Interviewer: Our starting design is a 69-residue minibinder against a type III secretion system chaperone from Roseibium sp.

The target: MNSSRAEKLDLLCSETFRLLGSGAATACRDPDIWVLEFETGPPCFLVPVEKTGSFLLTAPVAPLPGHRREALYKLLFLANEQSMTADGVRLGLDGAEGDVTLTVDLGDTDIPPQLFLEALKNFRSLQEIWSTIIVTWQGQETHGGEAAAAVAEPTEWLRI

The starting design: SFREFFEALFARADEMTPEEIVERLAKYLESQPFISPRFARLFVRALEPVLDEDLPDFLADFRRRRRRR

Predicted structure:
């Protein structure tokens, strides 16, 4: 990614977060990824795609449960099939043993801060919805008892 | 928030048919300015078969999580 695109993303985040209000959100760049942190709620990530020039919003929504995985996969496939034509939203796995992830493609055009803010709010709402459903799905012992899945991520309020 | 809505809805799930639960979910999602009505309906349609088959397991897991937390 060239530095011009990185500067555009820095500016987009800065202008968008001014619309949210002072202190409501921050962006911290880790060379190739922008970590978006909010006063409330889990973080999400802005990731440029070198090959296409597009940008993604992405985040984990829940660890992969230890049981009833087959029914969950069916739900995820059904949801993807029905939302596949809607705005580039998709659900996936972060590796074979990783978390369920939510991703939306923002395209490669300059997006105005007001439109990015709307997309971000929609993404965060979807993140909450899917997290709630999948965490309830796991349901019991919450074997996320191993630290590996949810815990690699740093923020304490991501612990549901 | 959706979590608060979801918890309240399923606390009353014994009082409702699956169709009533689905309708309330759809109405909540449609009321959100950042969620298109088309997406709200498609999402609920994807969830409906799971609710019909797994509602007792959902309720048991949901109540266990609340009591322990």

How does it sit?

Designer: All structures and outcomes here are computed predictions, not assay results. The binder's third helix lays F39, F43, A46, L47 and F58 along a hydrophobic target surface that includes L75, L78, L126, I129, W130, I133 and W137. Binder F2 and F6 in helix 1 and L29 in helix 2 gather around target I129 and I133, while binder D61 forms a salt bridge with target R68.

Interviewer: Take F34N in the loop before helix 3, with L42I, R45N and R64A in that helix. Is binding up, down, or flat?

Designer: Up, by a large predicted margin. N34 keeps the backbone hydrogen bond to target N122 and adds contact with K121. I42 reaches target A79 as well as Q82. N45 hydrogen-bonds to target Q82, which the arginine only grazed, and little A64 settles against target G139 and Q140. Shorter side chains may let the surfaces meet more closely, though no single substitution can take the credit. This becomes the working design.

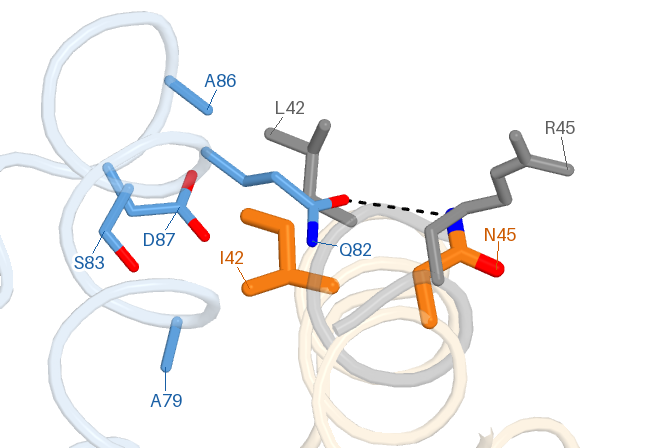
L42I and R45N near target A79, Q82 and A86, with old side chains gray, new ones orange and target residues blue. Each close-up shows one of several predicted models, with close polar atoms joined by dashes; the text follows the consensus of the predictions, so the two can differ.

Interviewer: Should I expect A46Q, in helix 3, to boost binding?

Designer: No, expect a steep decline. The alanine nestles against target L78 and A79, probably leaving little room for a long polar side chain. The glutamine design has no reliable placement, so that remains an inference. A46 stays.

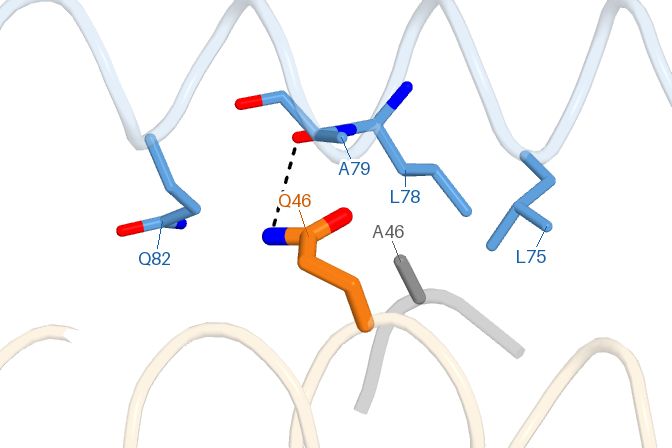
A46Q beside target L75, L78, A79 and Q82.

Interviewer: What are L29W, F43M, D54I and R63A together likely to do to binding?

Designer: Likely diminish it greatly, with a shift in the predicted pose. F43 spans target I129, W130 and I133, whereas methionine keeps only W130. In the same helix, I54 meets target W137 but gives up the aspartate's salt bridge to target R68, which binder D57 picks up. W29 still touches target I129, and position 63 has no lasting contact either way. Losing the broad F43 ring is a plausible cause, but it isn't isolated. None is kept.

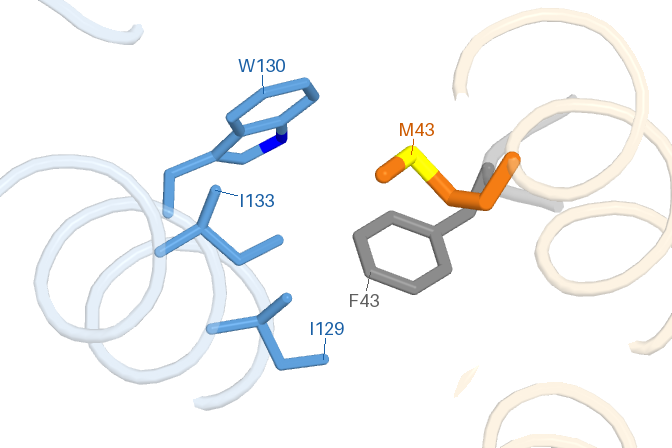
F43M with target I129, W130 and I133.

Interviewer: Up, down, or flat: binding after S36P, in the loop?

Designer: Up, in the prediction. Serine only brushes target N122, while proline rests against D87, N122 and L126. Its ring offers more nonpolar surface and may steady the turn into helix 3. Binder N34 also gains a backbone hydrogen bond to target S125, although binder F2 loses its contacts with target E128. P36 joins the working design.

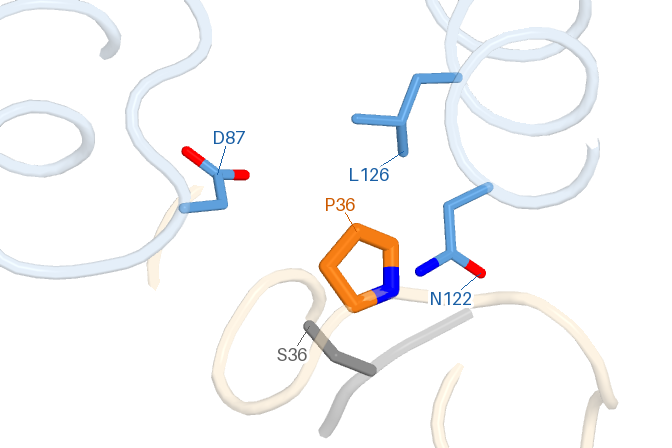
S36P among target D87, N122 and L126.

Interviewer: Should I expect a boost from L29F, I35M, F43R and A46G?

Designer: No, expect binding to fall sharply. No dependable pose emerges, so I can reason only from the old contacts. Arginine brings a charge to where F43 covers hydrophobic target I129, W130 and I133. Glycine removes the methyl facing target L78 and A79 and may loosen the helix. Either could hurt, as could the other two substitutions. All are dropped.

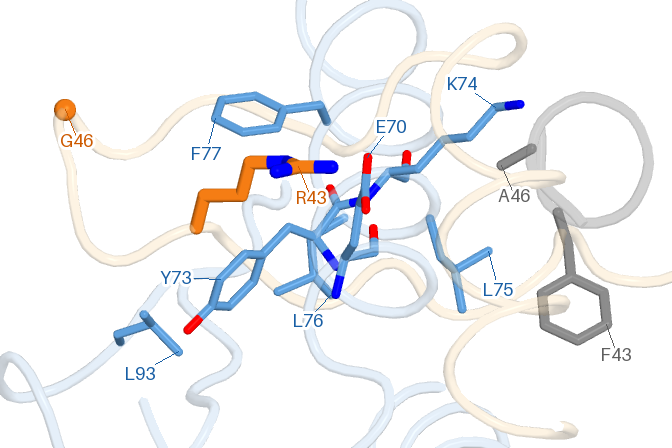
F43R and A46G laid onto the earlier design's pose, with target residues including Y73, K74, L75 and F77.

Interviewer: What's R65V, near the end of helix 3, likely to do to binding?

Designer: Likely nothing; the prediction is about the same. Arginine leans on target V135, while valine just skims T136 and G139. The binder's own R68 also loses a hydrogen bond to the target's Q138 backbone. These edge contacts seem to matter little. The working design keeps R65.

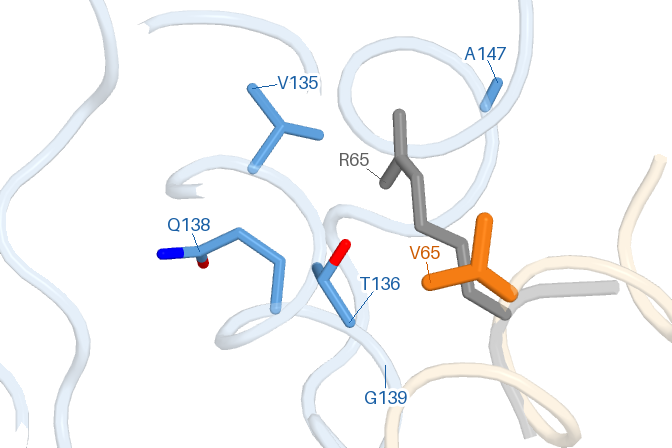
R65V near target V135, T136, Q138 and G139.

Interviewer: And A46Q with P36 now in place: up, down, or flat?

Designer: Predicted binding is far down. This time there is a pose to read: glutamine touches target Q82 instead of L78 and A79. Binder P36 loses target L126, and binder F39 loses target W130. Both A46Q designs suggest a tight spot that suits a small side chain, and alanine stays.

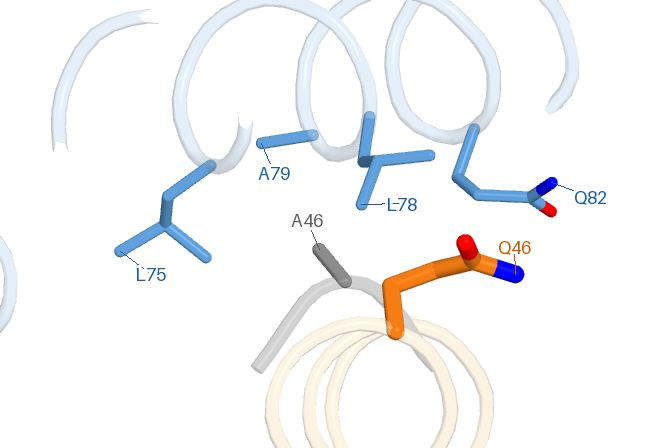
A46Q with target L75, L78, A79 and Q82.

Interviewer: Should I expect D54E, midway along helix 3, to boost binding?

Designer: No, expect essentially no change. In the current working design, aspartate hardly reaches target R68 and A71. The longer glutamate forms a salt bridge with the first and lies against the second, yet those contacts bring no evident benefit. Perhaps holding a flexible, charged side chain in place offsets the gain. D54 remains.

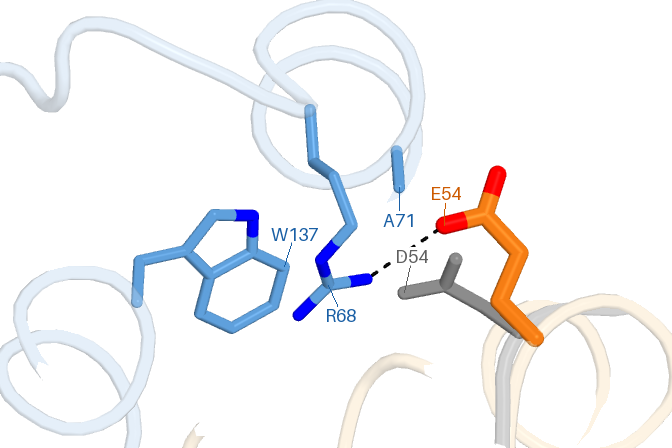
D54E beside target R68, A71 and W137.

Interviewer: What's A64T likely to do to binding?

Designer: A large drop is predicted. Alanine fits against target G139 and Q140, where a helix gives way to a loop, but threonine holds no steady contact. Binder D61 also loses target T136, W137 and its hydrogen bond to the Q140 backbone. The branched side chain may keep this end from lying close. A64 is retained.

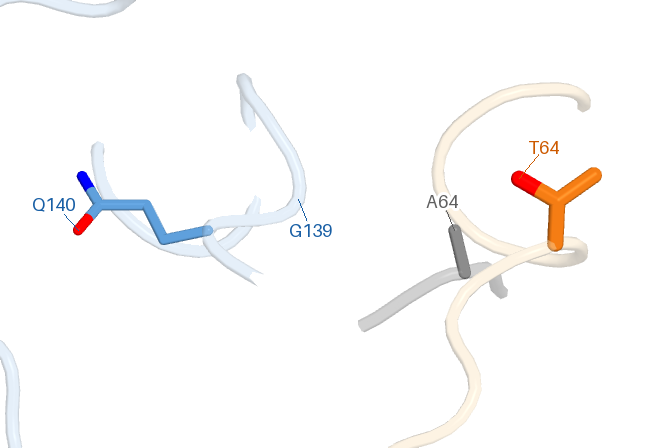
A64T next to target G139 and Q140.

Interviewer: Up, down, or flat after L29H, E53K, D54E and F62L?

Designer: Far down, as modelled, and without a trustworthy pose. Histidine puts polarity where leucine meets target I129. E53K reverses the charge of a helix 3 residue paired with target K74, which could create repulsion. F62 only grazes target T136, and D54E was neutral alone, so I suspect the first two without being able to separate them. The working design stands.

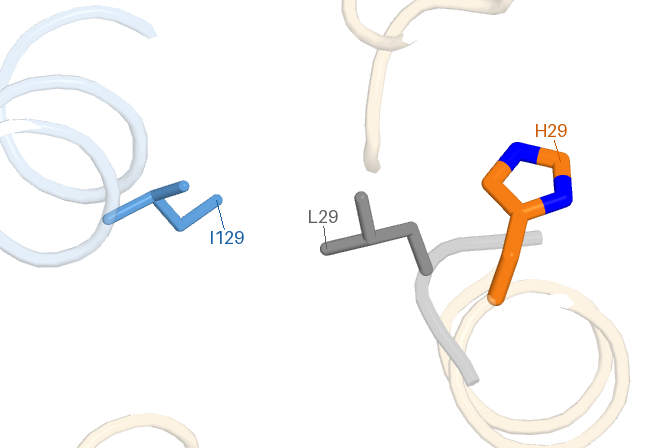
L29H laid onto the earlier design's pose, beside target I129.

Interviewer: Should I expect F39Y, D57E, F58V and A64V, all in helix 3, to boost binding?

Designer: No, expect a large decline. Y39 keeps target L126 but trades I129 and W130 for V89. V58 keeps target W137 but loses T136. V64 slips away from target G139 and Q140, as threonine did, again suggesting that branching fits poorly there. New salt bridges, from E57 to target R68 and binder R38 to target D87, don't rescue the design. The blame can't be apportioned, and none carries forward.

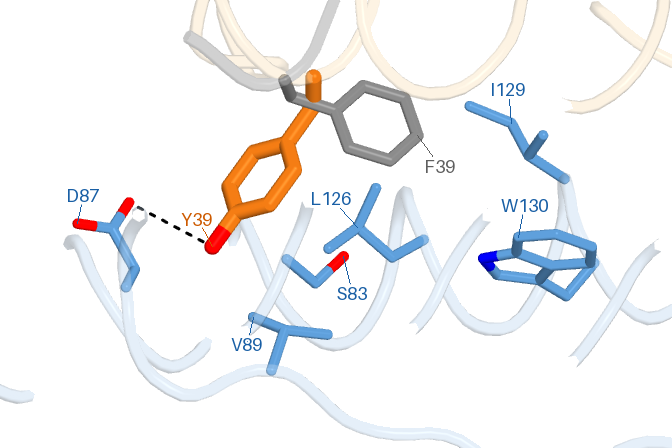
F39Y among target V89, L126, I129 and W130.

Interviewer: What's P49D, within helix 3, likely to do?

Designer: Likely diminish binding a great deal, according to the prediction. Proline sits against target L78, which aspartate scarcely touches. The pose shifts, and binder N45 loses its hydrogen bond to target Q82. Proline usually disrupts helices, but here its nonpolar ring, and perhaps the backbone shape it imposes, seem to suit the leucine better than a charge does. P49 stays.

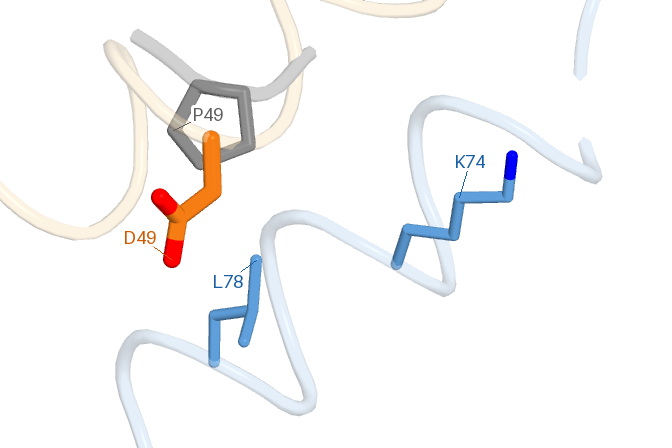
P49D beside target K74 and L78.

Interviewer: Is binding up, down, or flat after F6L, in helix 1?

Designer: Sharply down, by prediction. Leucine keeps the phenylalanine's contacts with target T132 and I133 and adds T136, so the local contacts don't explain it. However, the pose shifts, separating binder F43 from target I129 and binder N34 from target K121. The phenyl ring may help set how the whole binder sits. F6 is kept.

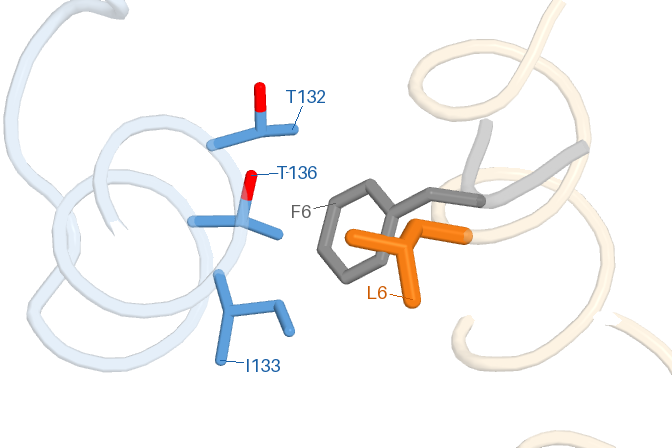
F6L with target T132, I133 and T136.

Interviewer: Should I expect F2Y, one turn earlier, to boost binding?

Designer: No, expect a decline. Phenylalanine covers target I129, T132 and I133. Tyrosine keeps only I129 of those and meets target E128, perhaps because its hydroxyl prefers more polar surroundings. Farther away, binder D61 loses contacts with target T136, W137 and the Q140 backbone. F2 stays.

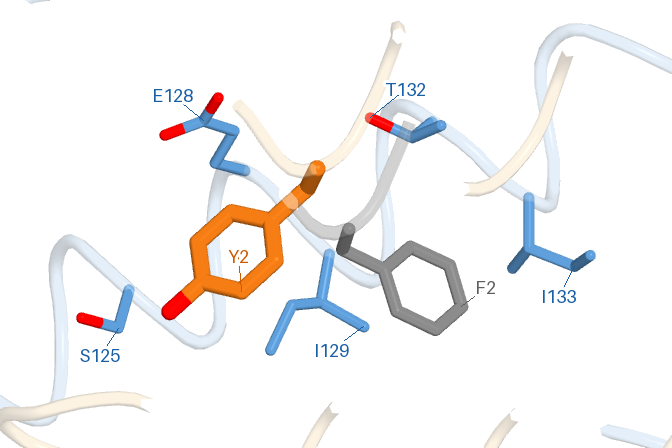
F2Y near target E128, I129, T132 and I133.

Interviewer: What's D61G, in helix 3, likely to do to binding?

Designer: It is predicted to diminish it. Aspartate hydrogen-bonds to target H67 and Q140, pairs with target R68, and touches T136 and W137. Glycine, with no side chain, merely brushes target G139, and binder A64 loses its contacts too. That polar network probably helps fasten this end of the helix. The working design keeps D61.

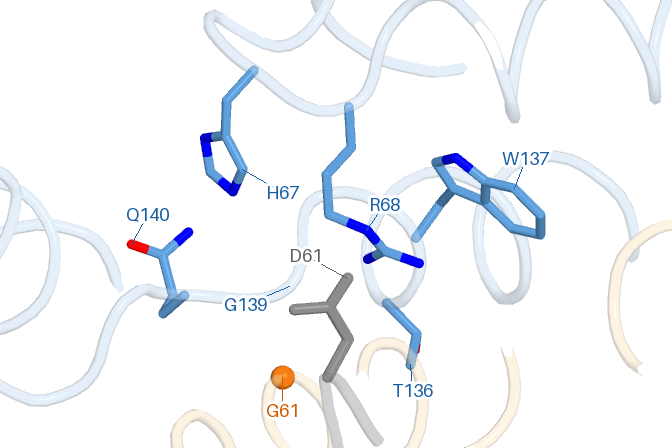
D61G among target H67, R68, T136, W137, G139 and Q140.

Interviewer: Up, down, or flat: binding after S1M, F2H, F6Y and R65H?

Designer: Down, with a large computed loss. Like tyrosine there, H2 exchanges target T132 and I133 for E128. Y6 adds target T136 while binder F43 loses I129, echoing F6L. At the chain's start, methionine grazes target E128 just as serine does, and H65 leaves target V135 for a faint touch of E141. The phenylalanine replacements are plausible culprits, though this design isolates neither. None is adopted.

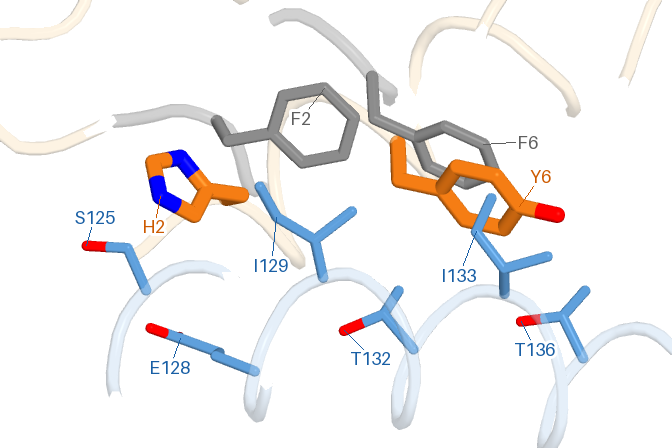
F2H and F6Y with target E128, I129, T132, I133 and T136.

Interviewer: Which design comes out best overall?

Designer: The one carrying F34N, S36P, L42I, R45N and R64A. It is predicted to bind far better than the start, with a confidently modelled interface.

Its sequence: SFREFFEALFARADEMTPEEIVERLAKYLESQPNIPPRFARIFVNALEPVLDEDLPDFLADFRARRRRR

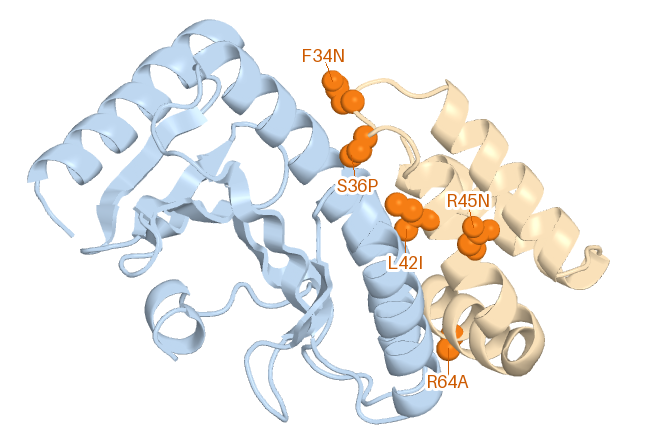
The whole final complex, with the target pale blue, the binder pale orange and side chains that differ from the start as orange spheres.

Interviewer: So what does this target want from a binder?

Designer: The predictions favor a hydrophobic center over target L126, I129, W130 and I133, supplied by binder F2, F6, L29, F39 and F43, with F58 against target W137. Single substitutions support phenylalanine at 2 and 6; the rest changed only in groups. They also favor proline at binder positions 36 and 49, and little alanine at 46 and 64, where the chains appear to pass closely.

Around that center, they favor matched polar partners: binder D61 with target H67, R68 and Q140, and, less directly supported, binder N45 with target Q82 and binder E53 with target K74. An extra salt bridge from position 54 offers no predicted gain. They argue against bulkier side chains at 46 or 64, polar rings at 2, a negative charge facing target L78, and stripping away the side chain at 61.